Design review of a minibinder against RNase H

The target was RNase H, a type of enzyme that cleaves the RNA strand of RNA–DNA hybrids. Its site comprised several strands, a loop and an adjoining helical stretch. The starting binder was a helical protein of 94 residues.

Target sequence: MAVVTIFSDASYCDRYKVAGYAFRVSCCRGLRKGSGSVLDGVPDNNVAEMLAVVKALDSAVESGMVHKGDSIIHYCDSQVAIKRLEQGVNARSCEAEKSLHKRLKTLSERYTLCLELRHMRGHGGYRGPHRASMSDCDILARQSMNQARRAKRGQQ

Starting binder sequence: MSELARQLKNNGFWDLVDIIYHANDEELARVLREDFGFSEEEVRRIKRAATFIMNFFFRGGDDPSRLSPEDRERFDAYERLMKRVYRRVKRAAQ

The predicted pose of the binder on its target:
Amino acid sequence: MAVVTIFSDASYCDRYKVAGYAFRVSCCRGLRKGSGSVLDGVPDNNVAEMLAVVKALDSAVESGMVHKGDSIIHYCDSQVAIKRLEQGVNARSCEAEKSLHKRLKTLSERYTLCLELRHMRGHGGYRGPHRASMSDCDILARQSMNQARRAKRGQQ
Amino acid sequence: MSELARQLKNNGFWDLVDIIYHANDEELARVLREDFGFSEEEVRRIKRAATFIMNFFFRGGDDPSRLSPEDRERFDAYERLMKRVYRRVKRAAQ
């Protein structure tokens, strides 16, 4: 059973309703980074941040970085996303939020994960390892969002 | 070249520190000695340095300037050691 550290971030373009996400996963099994674009199904930045958390865990499981019974500490800079993912959603939550909360819970239960979400500011402070990890995620997420924006624009 | 050696060469400074922190001790020692030319004593110091630095952050530290003068001096010395390690790893054969 390992302790796995994950960082994630998202970038959202409200004009085109597109997002980019990125994540960094590290543990005794190595270091893995990933990113991607989302062209639809993301109505706001809060959903984009929630999606980045879920995509990071999905990828970590699929790639073998996370195994059954692992403990996970996940850092993200959105307090709203953390609240929605930990405390669940209500009748006023959109379908995207409900789906992401359910997916995270399903993954955690299926793999018997001890998941802790921690808030971390994306800016300021000492330029140490956690700040560097969030900065890397921010850059990759913005790059992926820009790719998604260009792809959406070309559909016109 | 081993996956550990590849990850050390291909990642930035703080990622290198994190990789060393997590690495299996026997594999790390082999890679640092054989691929990057470190002595056994240097390898032990390198693991101690990465461990001290990363434990500070995982235990909720956010700013080494808030450490006691003694611990801040240790942190700074270990960071300098890790910077030397990073430079040697980056200069290793292409």

At the start, the binder's second helix, bearing W14, D15, D18, I19 and H22, ran across target residues between R24 and K33 and reached the segment from Y126 to A132. The fourth helix placed M54, F57 and F58 near target P129 and H130. All structures and outcomes here were computed, with each change judged from a predicted interface and none measured. Every trial was made from, and compared with, the best design so far, called the reference. Changes always refer to binder residues.

Trial 1, N11E/W14Y/H22T/P64M, was predicted to weaken binding greatly. In the reference, binder W14 lay against target Y126, G128, P129 and A132 and hydrogen-bonded to the R127 backbone. Binder H22 rested on target C27 and C28, P64 met target Y126, and N11 only grazed target L31 and K33. The variant could not be placed reliably on the target, so its contacts were unknown and no single change could be blamed.

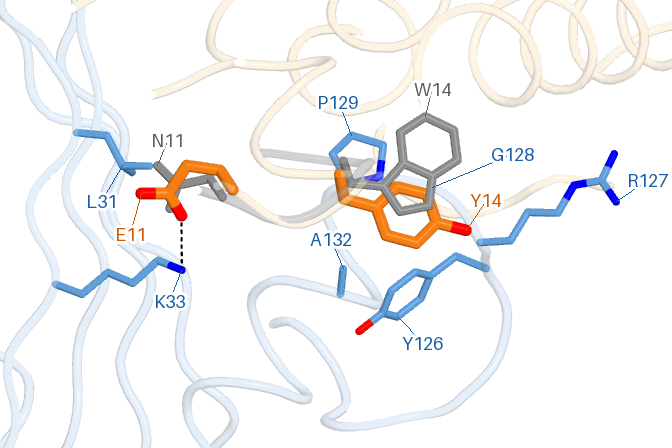
W14Y and N11E near target L31, K33 and Y126 to P129, with old side chains in gray, new ones in orange and target residues in blue. Only one of the repeated predictions is pictured each time, with dashes for its possible hydrogen bonds; the text counts only contacts that most of the models share.

In trial 2, M54I sharply weakened predicted binding. Isoleucine still touched target P129, as methionine had, but binder F58 lost its contact with target T5. The stiffer, branched side chain may have shifted the fourth helix in this particular setting, although the contacts hardly explained so large an effect.

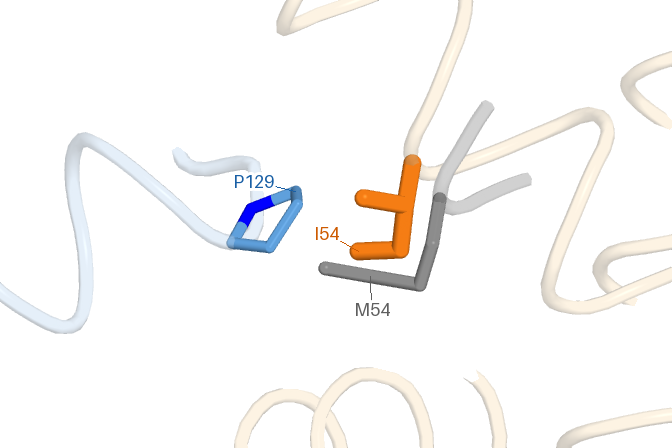
M54I beside target P129.

Trial 3 made F57L, and predicted binding again fell steeply. The phenylalanine had spanned target Y126, G128 and P129, whereas leucine reached P129 and H130 and left the loop residues uncovered. A broad, flat ring probably suited this stretch because glycine leaves the backbone exposed for close packing.

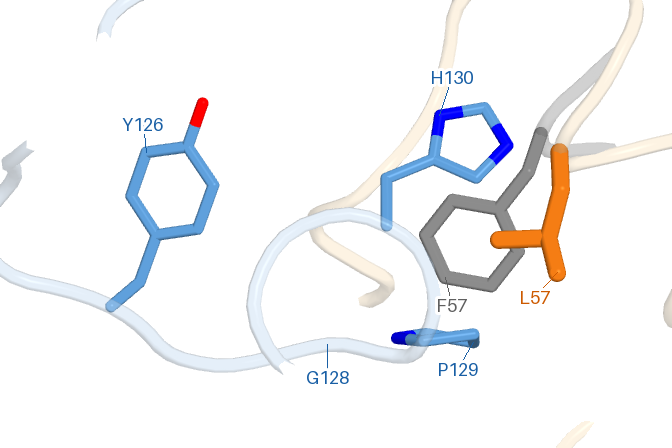
F57L with target Y126, G128, P129 and H130.

W14M, in trial 4, was predicted to weaken binding severely. No dependable binding arrangement emerged, this time after a single change. Methionine is hydrophobic but has neither the wide face of tryptophan nor its ring NH, which suggested that covering the target from Y126 to A132, bonding to the R127 backbone, or both helped anchor the binder.

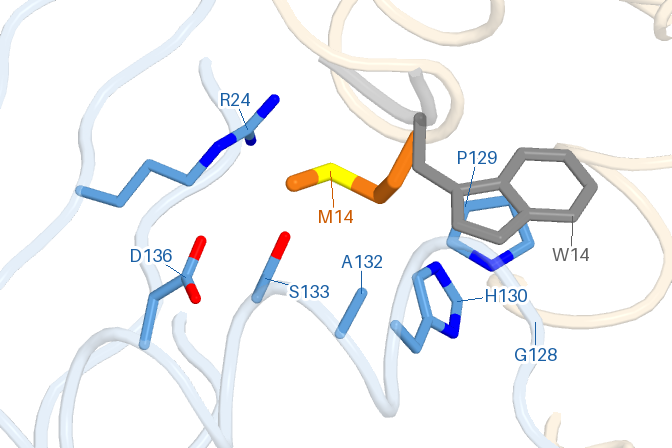
W14M with target G128, P129, H130, A132 and nearby residues.

Trial 5, D63N, left predicted binding essentially unchanged. Both side chains only brushed target Y126 from a binder loop, so the negative charge seemed to matter little there. The starting design remained the reference.

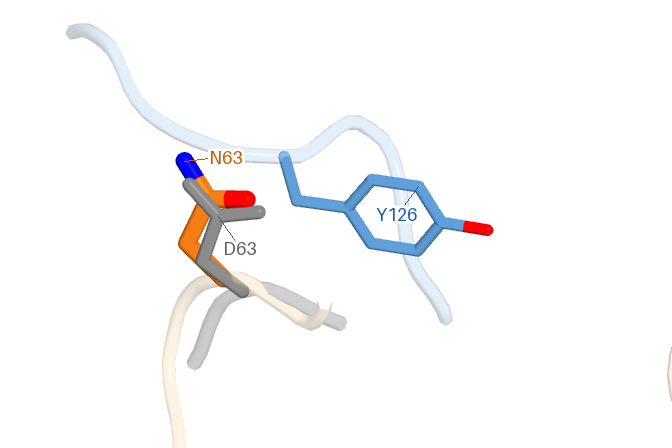
D63N near target Y126.

For trial 6, I19F, the prediction was much weaker binding. Isoleucine had packed against target L31, and phenylalanine touched G30 as well, but binder Q7 lost its hydrogen bond to the L31 backbone. The larger ring may have crowded the first helix away from this strand.

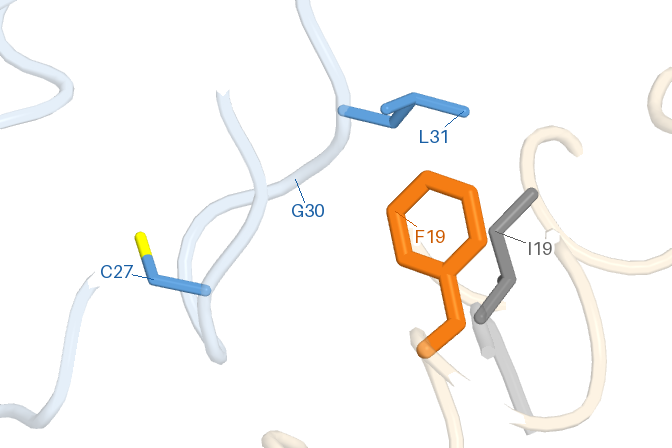
I19F with target C27, G30 and L31.

In trial 7, N24L was predicted to strengthen binding. The asparagine, in a binder loop, had made no lasting contact, while leucine settled against target C28. Binder Q7 also gained packing on target G30 and L31, and binder F58 on target Y75. A nonpolar side chain suited the cysteine and may have helped seat the wider interface. N24L was carried forward in the new reference.

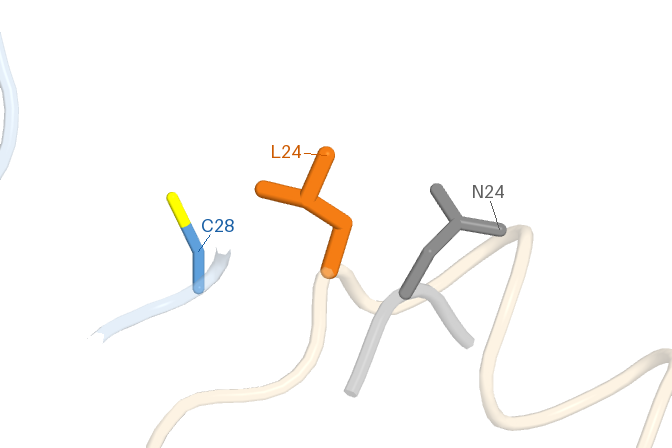
N24L beside target C28.

Trial 8, F57Y, weakened predicted binding. Tyrosine kept the packing on target Y126, G128 and P129 but lost H130. The backbone hydrogen bond between binder F58 and target R118 also disappeared, as did the bond from binder E79 to target Y126. Together with the leucine result, this suggested a close fit that favored an aromatic ring without an added hydroxyl.

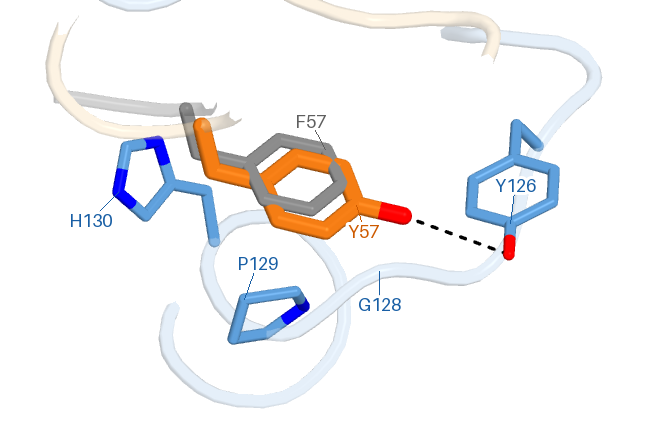
F57Y with target Y126, G128, P129 and H130.

D18Q, in trial 9, made no clear difference to predicted binding. Aspartate had formed a salt bridge with target R24 and a hydrogen bond to S26. Glutamine instead lay against target P129 and bonded to its backbone and to S133. One set of polar contacts apparently substituted for the other, and the reference stood.

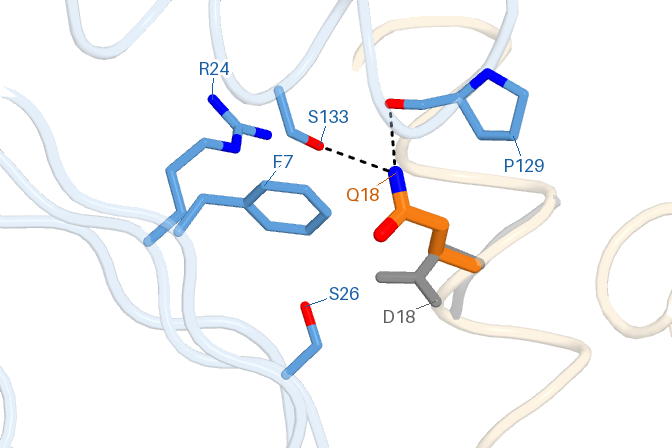
D18Q with target R24, S26, P129 and S133.

Predicted binding also held level with N11Y in trial 10. Tyrosine packed against target L31 and K33, which asparagine had only skimmed, while binder Q7 lost touch with target G30. The gain and loss may have offset each other, and the change was not kept.

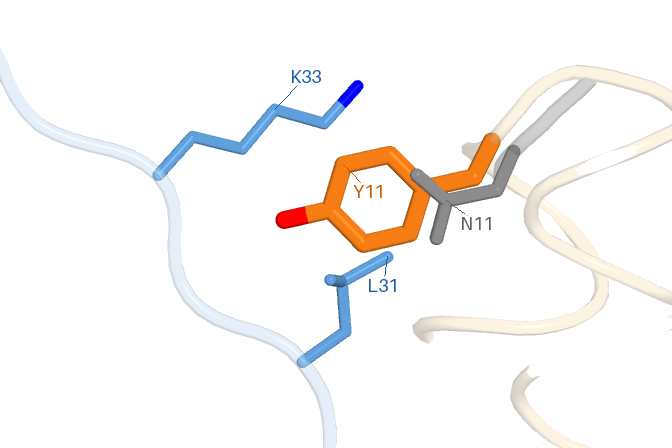
N11Y beside target L31 and K33.

Trial 11 introduced D18F, which was predicted to strengthen binding. Phenylalanine gave up the salt bridge and hydrogen bond of aspartate and packed among target T5, F7, R24 and P129. Binder H22 gained a hydrogen bond to target T5, and binder F58 reached target I73. Filling the space between the strands and P129 with a nonpolar ring seemed worth more than the polar contacts of either aspartate or glutamine. The reference now carried D18F and N24L.

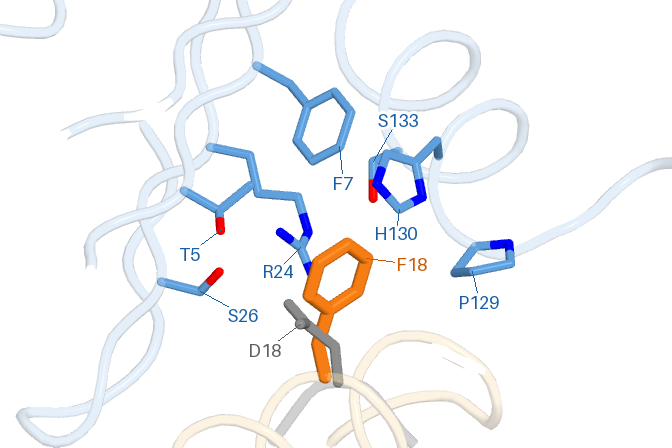
D18F among target T5, F7, R24 and P129.

In trial 12, Q7M/D15W/F18Y/M54I was predicted to weaken binding substantially. Binder M7 still packed on target G30 and L31 but lacked the backbone hydrogen bond. Binder W15 lay against target R24, S26, L31 and S133, at the cost of the salt bridges to R24 and K33. Binder Y18 bonded to target H130 but left T5 and R24, while I54 stayed on target P129. Binder H22 also lost its bond to target T5, and F58 its packing on target Y75. The lost charge pairing was a plausible cause, but M54I had already fared badly alone and the effects could not be separated.

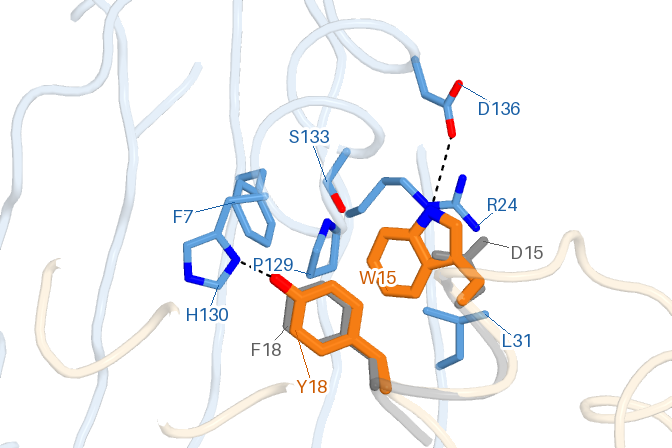
F18Y and D15W with target F7, R24, L31, P129 and H130.

Trial 13, Q7L/I19L/M54I/F58H, strengthened predicted binding. Binder L7 kept only the contact with target G30, L19 lay loosely near target G30 and L31, and I54 remained on target P129. Binder H58 gave up target T5 but kept the packing on I73 and Y75 and the backbone bond to R118, and added hydrogen bonds to Y75 and H130. Binder F18 gained target H130, and H22 gained target V4 and a bond to the S26 backbone.

Histidine plausibly suited a spot lined with polar aromatic side chains, though no variant isolated its contribution. The result also showed that the cost of M54I depended on the surrounding sequence, and that the bond from binder Q7 to target L31 was not indispensable. All four changes entered the reference.

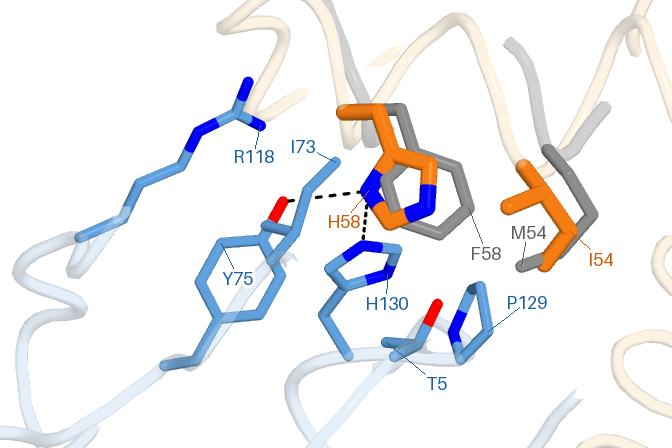
F58H and M54I with target I73, Y75, R118, P129 and H130.

With E79G in trial 14, predicted binding stayed about the same. Glycine lost the hydrogen bond from the binder's fifth helix to target Y126, so that bond appeared to contribute little. The reference kept its glutamate.

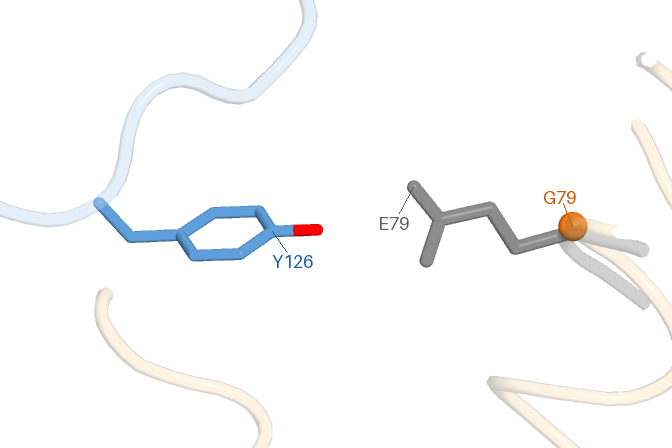
E79G near target Y126.

Trial 15 combined F18L/L24V/F57A/F75V and was predicted to weaken binding. Each side chain became smaller. Binder L18 only grazed target F7, S26 and S133, V24 scarcely reached target C28, and both A57 and V75 lost target Y126. New hydrogen bonds from binder N11 to target K33 and from binder D62 to the target H130 backbone apparently did not compensate. Reduced packing was the likely cause, though its share at each position was unknown.

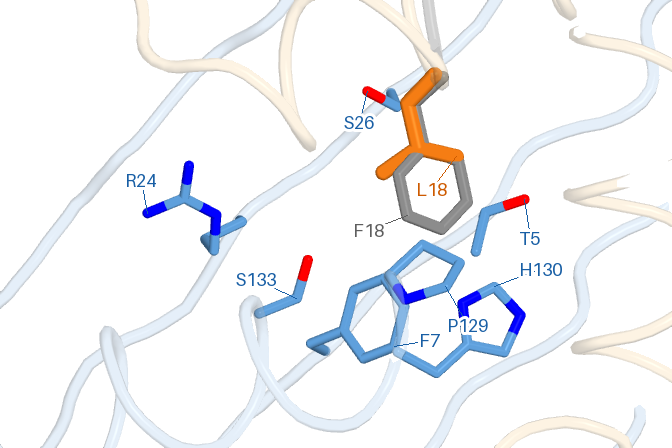
F18L with target T5, F7, R24, S26, P129 and H130.

In trial 16, H58Y lowered predicted binding strength. Tyrosine packed on target T5, I73, Y75 and H130 and bonded to T5, but lost the hydrogen bonds histidine had made to Y75 and H130. Binder F18 lost target T5, and binder H22 lost target V3 and V4. The longer ring may have intruded on space used by the second helix.

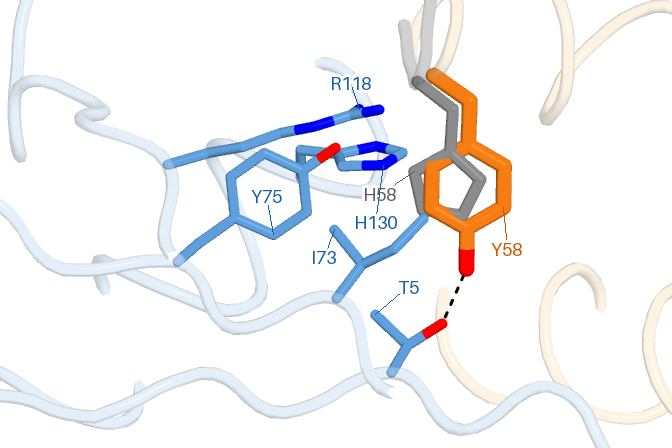
H58Y with target T5, I73, Y75, R118 and H130.

D15N/F18G/H58E/E79I, in trial 17, was predicted to weaken binding drastically. Binder N15 kept a hydrogen bond to target R24 in place of the salt bridges, and G18 and I79 made no stable contact. Binder E58 touched target H130 and retained the backbone bond to R118, but left I73 and Y75. Binder H22 lost its contacts with target V3, V4 and the S26 backbone. Removing rings and charge pairing together probably undermined the center of the interface, with no single change identifiable as the cause.

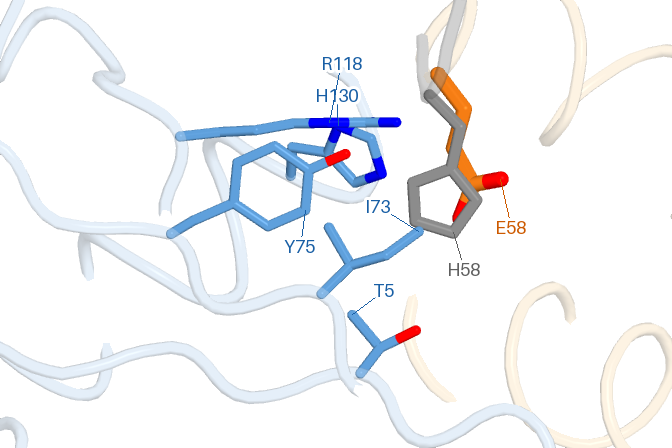
H58E with target T5, I73, Y75, R118 and H130.

Trial 18, E79A, had no appreciable effect on predicted binding and was not kept. Alanine, like glycine, lost the hydrogen bond to target Y126, supporting the view that the bond was dispensable.

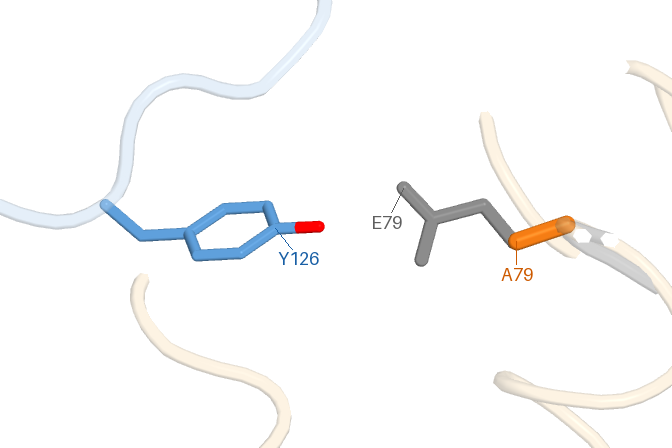
E79A near target Y126.

The best design overall came from trial 13 and carried Q7L/D18F/I19L/N24L/M54I/F58H. It was predicted to bind far more strongly than the starting design, and its interface was modelled with confidence.

Final binder sequence: MSELARLLKNNGFWDLVFLIYHALDEELARVLREDFGFSEEEVRRIKRAATFIINFFHRGGDDPSRLSPEDRERFDAYERLMKRVYRRVKRAAQ

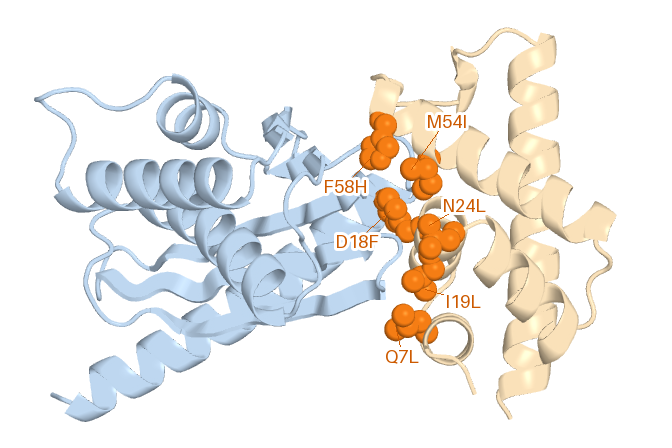
The whole final complex, with the target in pale blue, the binder in pale orange and side chains that differ from the start as orange spheres.

For this target, the predictions favored closely fitted rings around the segment from Y126 to H130. On the binder, that meant tryptophan at 14 against target P129 and the R127 backbone, phenylalanine at 57 on target Y126, P129 and H130, and phenylalanine at 18 between target T5, F7 and P129. They also favored leucine at binder position 24 against target C28, and histidine over tyrosine at 58, where it bonded to target Y75 and H130. Binder D15, paired with target R24 and K33, and binder H22, bonded along the strands, looked worth keeping, although neither was changed alone.

The predictions disfavored methionine at binder position 14, leucine or tyrosine at 57, a bulky ring at 19, and shrinking several packing residues at once. Isoleucine at 54 fared well only alongside Q7L/I19L/F58H. Binder positions 11, 63 and 79 tolerated the single changes tried and appeared to carry little of the interface.